Researcher: The target is arginyl-tRNA synthetase from Dokdonia: MLLNVSYNNPDVKRKIDAEVGEAFGLRERIKQGGIGIGHLVITESSVQIQNFLALDKYRNKCNIELRPRGIIVGFRALLDSYALIIPYWKLNLYKGRAEEYSIYRDSYFIKIEAKAKDKKVHNFIKRILQEKAAQAPTNIDDL

The starting design is an 80-residue minibinder: SGDEELLEELKEKALDIMEKIGDSVEKEYDFDLNAVGVIAKLEFDEEDPYLATVTFEKDEAKVVIYINLRSGSTEVRKYN

The predicted pose of the binder on its target:
């Protein structure tokens, strides 16, 4: 779900909270070294997102925020802020190329640069994948 | 300088202070600390671990809370 999040619209906030859960409390957001990561370099995106990014420049930046049931990938285009809301059960996240991670929700995607030395990026992606795995429905007895 | 137990205690104290003042900071500085895309961090001064900063940043805007953990006093600055 791709939303304009430029203002504190209660209806948008309600949609986000329904999809991925309410924001973590202030203590948790600070304690974990942050439950988000910023200034990620976008290397590629799906057409819908690329059309927004093309208004400023192809090479834009995004952030990722953790929520109880998923993630929010945020980016800016002109004066507006947009967010791709991804519940864990719809999240497809993988390393498709060296130094790049791919983040999908259905046909929507954002790819981010992750150089070998970017330990913070790699560690944050591992946190996402660990939480997604922990919340996966019990696979039918893994048998 | 400080031992690891002291730093953990100071961390908890900073978090307690932030929980108490968070709503007033949001209202006074017109900055939603829980908004989508806000990244938070806690740092301690290298020379005096009783001086902490909590930073909330979204895009180019940020709010920095300077905390004196001896007194519990805070100073807040907003950067746009």
């Amino acid at each position: 779900m791709l939303l304009n999040v430029s203002y504190n619209n209660p209806d948008v906030k309600r949609k986000i909270d329904a999809e991925v859960g309410e924001a973590f409390g202030l203590r948790e957001r600070i304690k974990q070294g942050g439950i988000g990561i910023g200034h990620l370099v976008i290397t590629e995106s799906s057409v819908q997102i690329q059309n927004f990014l093309a208004l400023d420049k192809y090479r834009n930046k995004c952030n990722i925020e953790l929520r109880p049931r998923g993630i929010i990938v945020g980016f800016r285009a002109l004066l507006d802020s947009y967010a791709l809301i991804i519940p864990y059960w719809k999240l497809n996240l993988y390393k498709g190329r060296a130094e790049e991670y791919s983040i999908y929700r259905d046909s929507y995607f954002i790819k981010i640069e992750a150089k070998a030395k970017d330990k913070k990026v790699h560690n944050f992606i591992k946190r996402i994948l660990q939480e997604k795995a922990a919340q996966a429905p019990t696979n039918i007895d893994d048998l | 300088s400080g031992d690891e137990e002291l730093l953990e205690e100071l961390k908890e104290k900073a978090l307690d202070i932030m929980e108490k003042i968070g709503d007033s900071v949001e209202k006074e500085y017109d900055f939603d600390l829980n908004a989508v895309g806000v990244i938070a961090k806690l740092e301690f001064d290298e020379e005096d671990p009783y001086l902490a900063t909590v930073t909330f940043e979204k895009d180019e805007a940020k709010v920095v809370i300077y905390i004196n953990l001896r007194s519990g006093s805070t100073e807040v600055r907003k950067y746009n």

How does it sit?

Modeller: All structures and binding outcomes here are computed, not measured. The binder's first helix lies against a target helix: Leu15 packs against target Arg27, Ile30 and Lys31, while Glu12, Asp16 and Glu19 form salt bridges with that arginine. Binder Met18, Leu42, Val54 and Phe56 surround target Ile30, and a binder loop hydrogen-bonds to target Arg29 and Glu65.

Researcher: The first round changes Lys41 to Tyr, at a first-strand position with no steady target contact. A help, a hindrance, or neither?

Modeller: Neither, by prediction, so the parent stays. The tyrosine only grazes target Ile30, probably burying too little surface to matter.

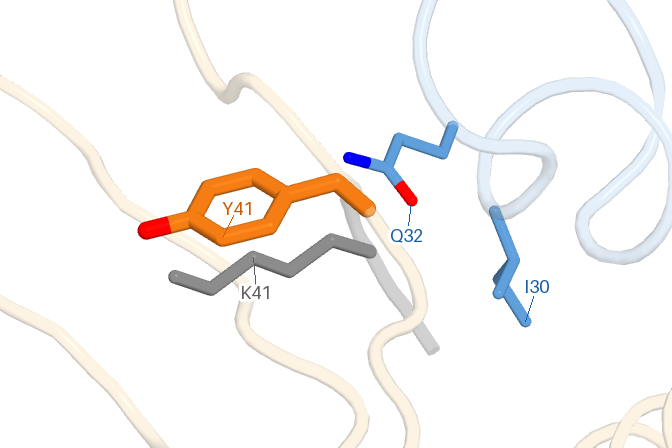
Lys41 to Tyr, with the old side chain gray, the new one orange, and target Ile30 and Gln32 blue. In every panel, a dashed line is a polar contact in that particular model; the text counts only contacts that most of the models share.

Researcher: Binder Ala40, next door, brushes target Arg29, Ile30, Gly33 and Gly34. Is Ala40 to Ile a gain or a loss?

Modeller: A predicted wash, and it is not kept. Isoleucine rests against target Arg29 and Ile30, but the added contact brings no evident advantage.

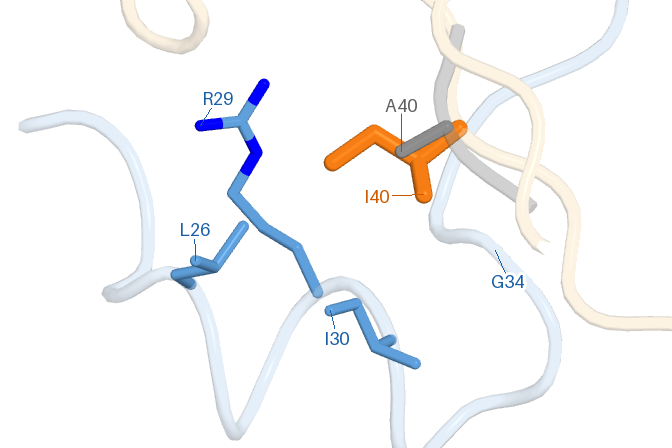
Ala40 to Ile, with target Leu26, Arg29, Ile30 and Gly34.

Researcher: Binder Glu12 pairs with target Arg27 and Lys31, and Asp16 with the same arginine. Any benefit from Glu12 to Leu plus Asp16 to Ser?

Modeller: No predicted benefit, no harm; the parent stands. Those salt bridges vanish, so they seem dispensable here, perhaps because binder Glu19 still pairs with the arginine.

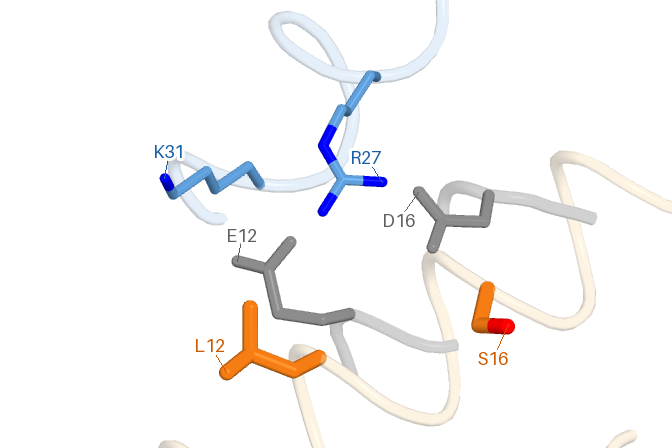
Glu12 to Leu and Asp16 to Ser, with target Arg27 and Lys31.

Researcher: Asn34, in the binder's loop, hydrogen-bonds to target Arg29. True or false: Asn34 to Met weakens binding.

Modeller: False; predicted binding is far better, and this becomes the parent. Methionine lies against target Gly25, Leu26 and Arg29, with a backbone hydrogen bond to the arginine. The pose shifts, trading some loop contacts and seating binder Val36 against target Gly36, Asn63 and Glu65. The long nonpolar side chain probably covers surface that asparagine cannot.

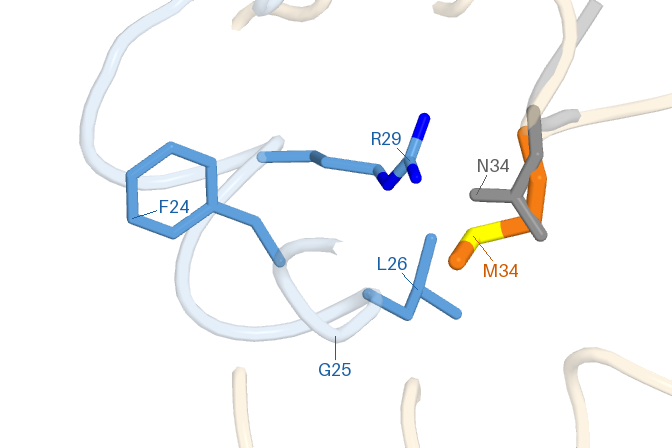
Asn34 to Met, with target Gly25, Leu26 and Arg29, the old binder overlaid on the new pose.

Researcher: Lys11, on the binder's first helix, has no steady target contact. Your verdict on Lys11 to Tyr?

Modeller: A predicted hindrance, so it is set aside. Tyrosine meets target Lys31 and hydrogen-bonds to the backbone of target Gln32. However, the pose moves, costing binder Met34 its backbone bond and Val36 some packing, which may outweigh those additions.

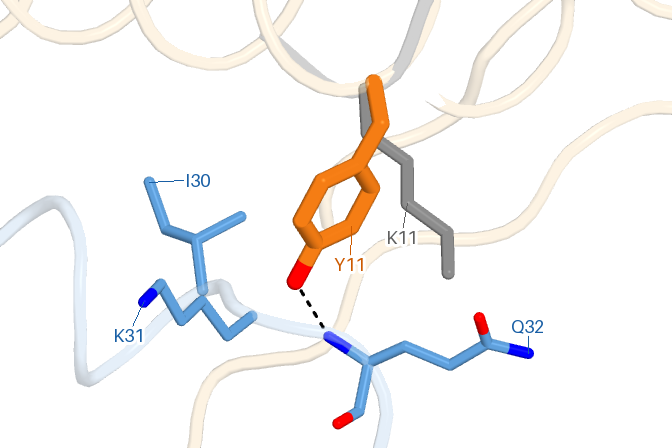
Lys11 to Tyr, with target Lys31 and Gln32, the old binder overlaid on the new pose.

Researcher: Binder Leu15 sits against target Arg27, Ile30 and Lys31. Is Leu15 to Val a gain or a loss?

Modeller: A modelled loss, so leucine stays. Valine reaches the same three residues, but the pose shifts and binder Met34 loses its backbone bond. A shorter side chain, less suited to helices, plausibly fits this patch poorly.

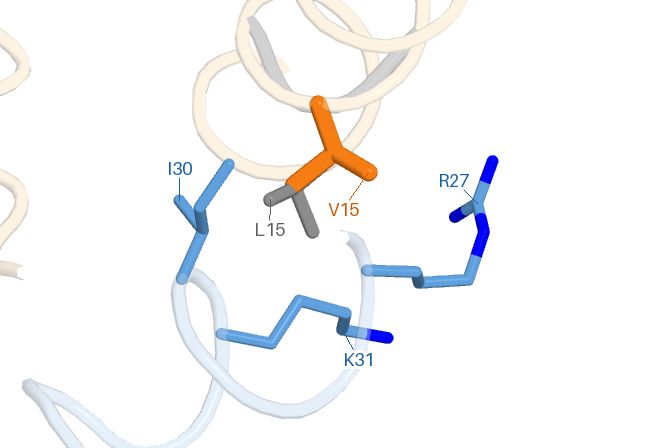
Leu15 to Val, with target Arg27, Ile30 and Lys31, the old binder overlaid on the new pose.

Researcher: In this parent, first-strand Ile39 only skims target Gly33 and Lys120. Any benefit from Ile39 to Glu?

Modeller: Yes, a predicted benefit, and it is carried forward. Glutamate forms a salt bridge with target Lys120, apparently turning an underused position into a charge match.

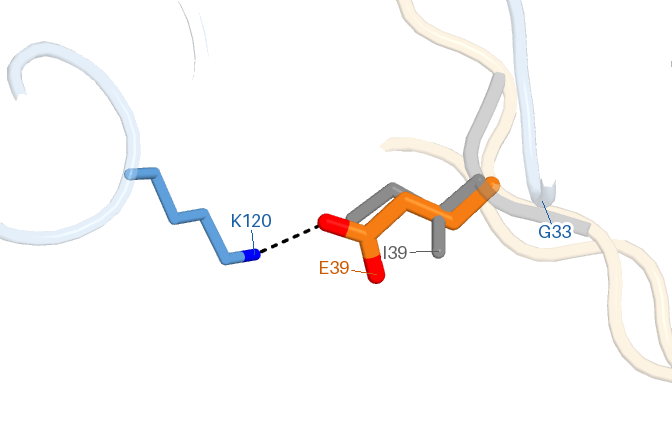
Ile39 to Glu, with target Gly33 and Lys120.

Researcher: Asp59, in a binder loop, now hydrogen-bonds to target His39. True or false: Asp59 to Tyr binds less well than the parent.

Modeller: True, as modelled, so aspartate remains. Tyrosine finds no steady partner, so the likely cost is a polar contact lost without replacement.

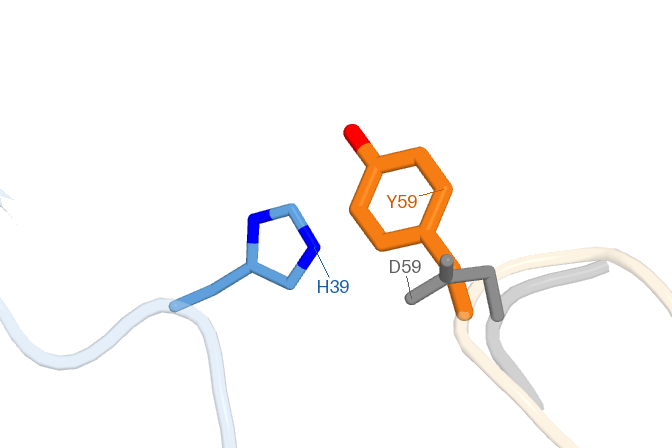
Asp59 to Tyr, with target His39.

Researcher: Leu15 to Val comes up again, now on the Glu39 parent, where leucine still touches target Arg27, Ile30 and Lys31. Help, hindrance, or neither?

Modeller: A large predicted hindrance; the parent holds. Valine keeps those partners, but binder Met18 and Leu33 lose target Leu26, and binder Ala40 loses target Ile30. Despite some new contacts elsewhere, this suggests leucine helps seat the surrounding residues.

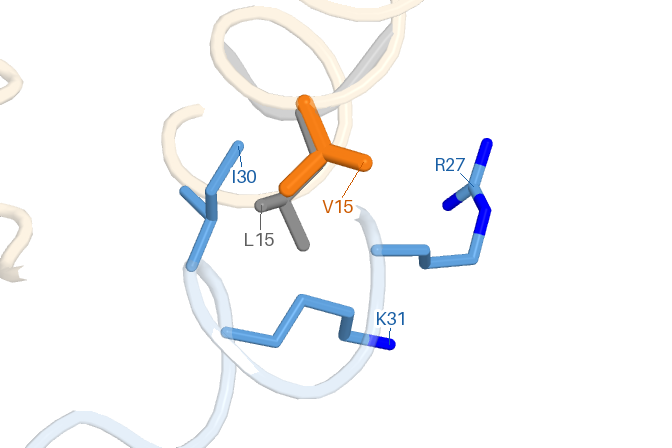
Leu15 to Val on the Glu39 parent, with target Arg27, Ile30 and Lys31, the old binder overlaid on the new pose.

Researcher: Binder Glu12 pairs with target Arg27, and binder Glu39 with target Lys120. Is Glu12 to Ser plus Glu39 to Met a gain or a loss?

Modeller: A large computed loss, and neither is kept. Both salt bridges go: serine hardly reaches the arginine, and methionine lies against target Gly36, Ile37 and Asn63. Earlier rounds make position 39 the likelier cause, though this pairing cannot separate them.

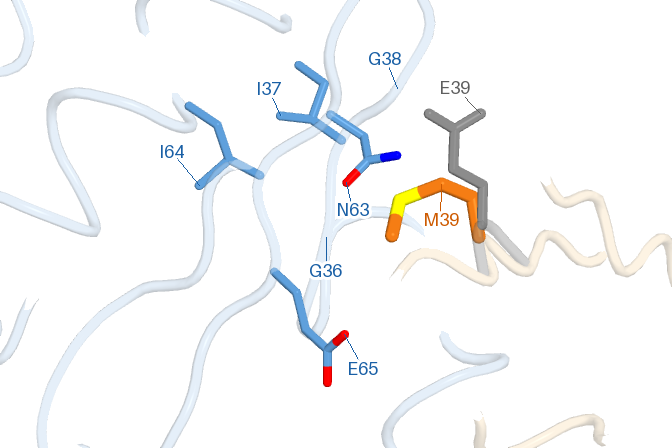
Glu39 to Met, with target Gly36, Ile37 and Asn63, the old binder overlaid on the new pose.

Researcher: Any benefit from Leu15 to Thr, where leucine meets target Arg27, Ile30 and Lys31?

Modeller: None. It is a severe predicted liability and is dropped. Threonine hydrogen-bonds to target Arg27 and still touches Ile30, but loses Lys31 as the pose shifts. A small polar group seemingly cannot replace leucine's nonpolar bulk.

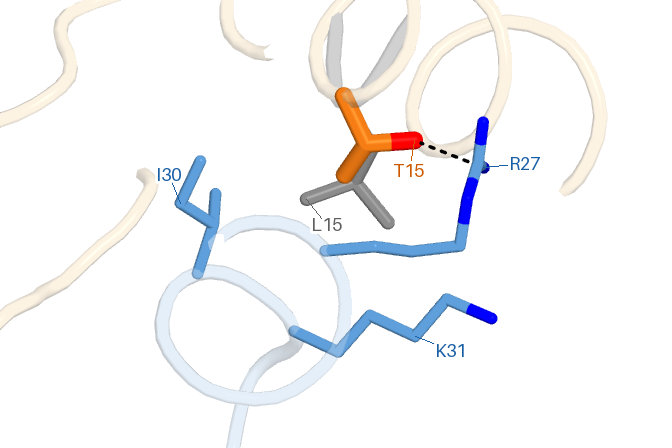
Leu15 to Thr, with target Arg27, Ile30 and Lys31, the old binder overlaid on the new pose.

Researcher: Binder Gly2, opening the first helix, has no steady contact, while Met34 covers target Gly25, Leu26 and Arg29. True or false: Gly2 to Asp plus Met34 to Ser weakens binding.

Modeller: True, predicted binding is far worse, so the parent stays. Aspartate finds no partner either, and serine merely brushes target Arg29. Lost methionine packing is the probable cause, although it is not isolated here.

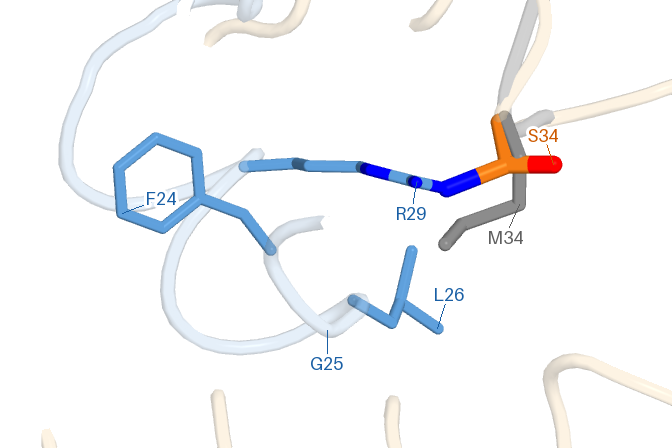
Met34 to Ser, with target Phe24, Gly25, Leu26 and Arg29.

Researcher: Binder Leu15 contacts target Arg27, Ile30 and Lys31, and Leu33 in the binder's loop contacts target Leu26. Your verdict on Leu15 to Phe with Leu33 to Val?

Modeller: A major hindrance in the prediction; both leucines stay. The new residues keep the same partners, so contacts do not explain it. Shape may matter, but neither change can be blamed alone.

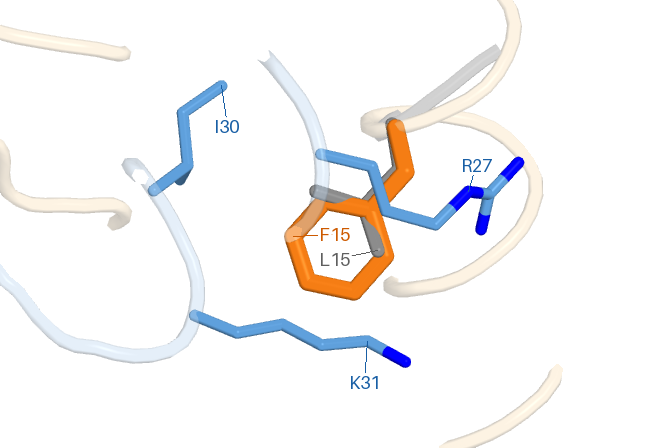
Leu15 to Phe, with target Arg27, Ile30 and Lys31.

Researcher: Binder Ala40 now touches target Ile30 and Gly33, bonding backbone to backbone with the glycine. Val54, on the binder's second strand, also meets that isoleucine. Is Ala40 to Glu plus Val54 to Met a gain or a loss?

Modeller: A heavy predicted loss, not carried forward. Methionine keeps target Ile30, while glutamate pairs with target Arg29 and bonds to the backbone of target Ile35. But the glycine bond goes, the pose shifts, and binder Leu15, Met18 and Glu19 each lose packing. The pair may unseat the helix.

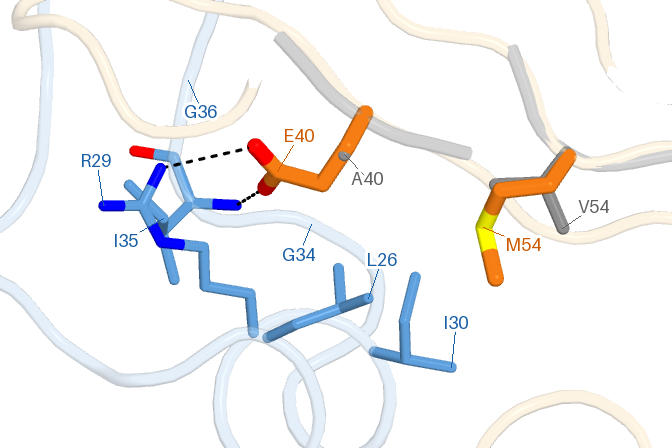
Ala40 to Glu and Val54 to Met, with target Arg29, Ile30 and Ile35, the old binder overlaid on the new pose.

Researcher: Val36, in the binder's loop, rests on target Gly36, Asn63 and Glu65. Any benefit from Val36 to Leu?

Modeller: None; it is a modelled liability, so valine stays. Leucine touches the same residues, leaving the cause unclear, though compact valine may fit better.

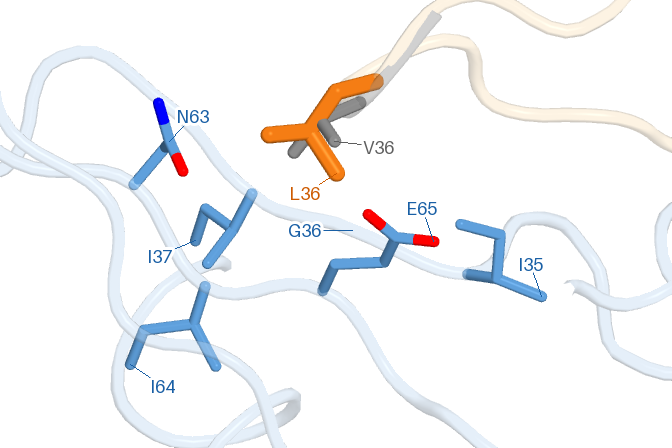
Val36 to Leu, with target Gly36, Asn63 and Glu65.

Researcher: Binder Lys11 now grazes target Lys31, and binder Ala40 sits against target Ile30 and Gly33. True or false: Lys11 to Tyr plus Ala40 to Ile binds less well than the parent.

Modeller: False; it is predicted to bind better, and both are kept. Tyrosine leans on target Lys31. Isoleucine covers target Arg29, Ile30, Gly33 and Gly34, preserving the backbone bond to Gly33. Singly, on earlier parents, tyrosine hurt and isoleucine made no difference, so the gain may depend on their pairing or on the changed parent.

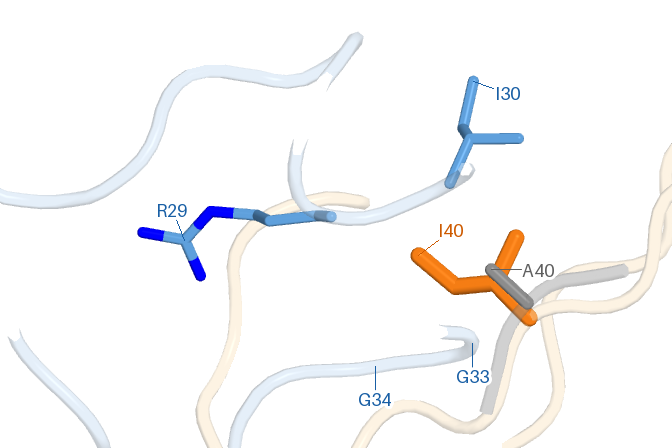
Ala40 to Ile, with target Arg29, Ile30, Gly33 and Gly34.

Researcher: Which design ranks best overall?

Modeller: That last variant, with this sequence: SGDEELLEELYEKALDIMEKIGDSVEKEYDFDLMAVGVEIKLEFDEEDPYLATVTFEKDEAKVVIYINLRSGSTEVRKYN

It carries Tyr11, Met34, Glu39 and Ile40. Its predicted binding is far better than the starting design's, and its interface is confidently modelled.

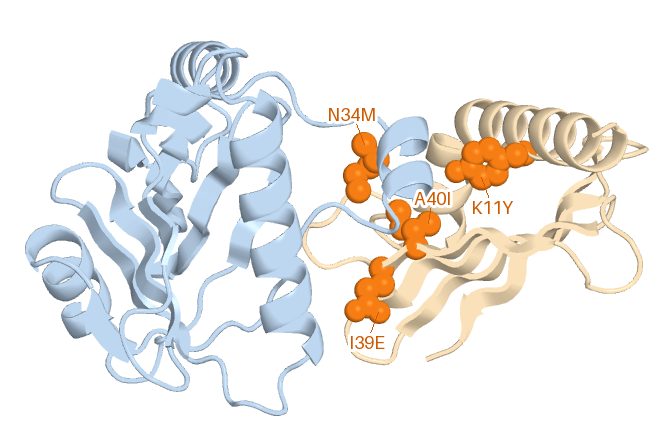
The final complex, with the target pale blue, the binder pale orange, and side chains that differ from the start as orange spheres.

Researcher: What does this target want from a binder?

Modeller: The predictions favor well-fitted nonpolar packing around target Leu26 to Lys31. On the binder, that means leucine at 15 and a long, flexible methionine at 34, with Met18, Leu42 and Phe56 gathered around target Ile30. They also favor compact valine at 36, glutamate at 39 facing target Lys120, and, in that setting, tyrosine at 11 together with isoleucine at 40. The binder's acids at 12 and 16 seem less important, at least in the starting design.

They disfavor valine or threonine at 15, leucine at 36, tyrosine at 59 and short polar residues at 34. A new hydrogen bond or salt bridge appears to be a poor trade when it costs the packing already in place.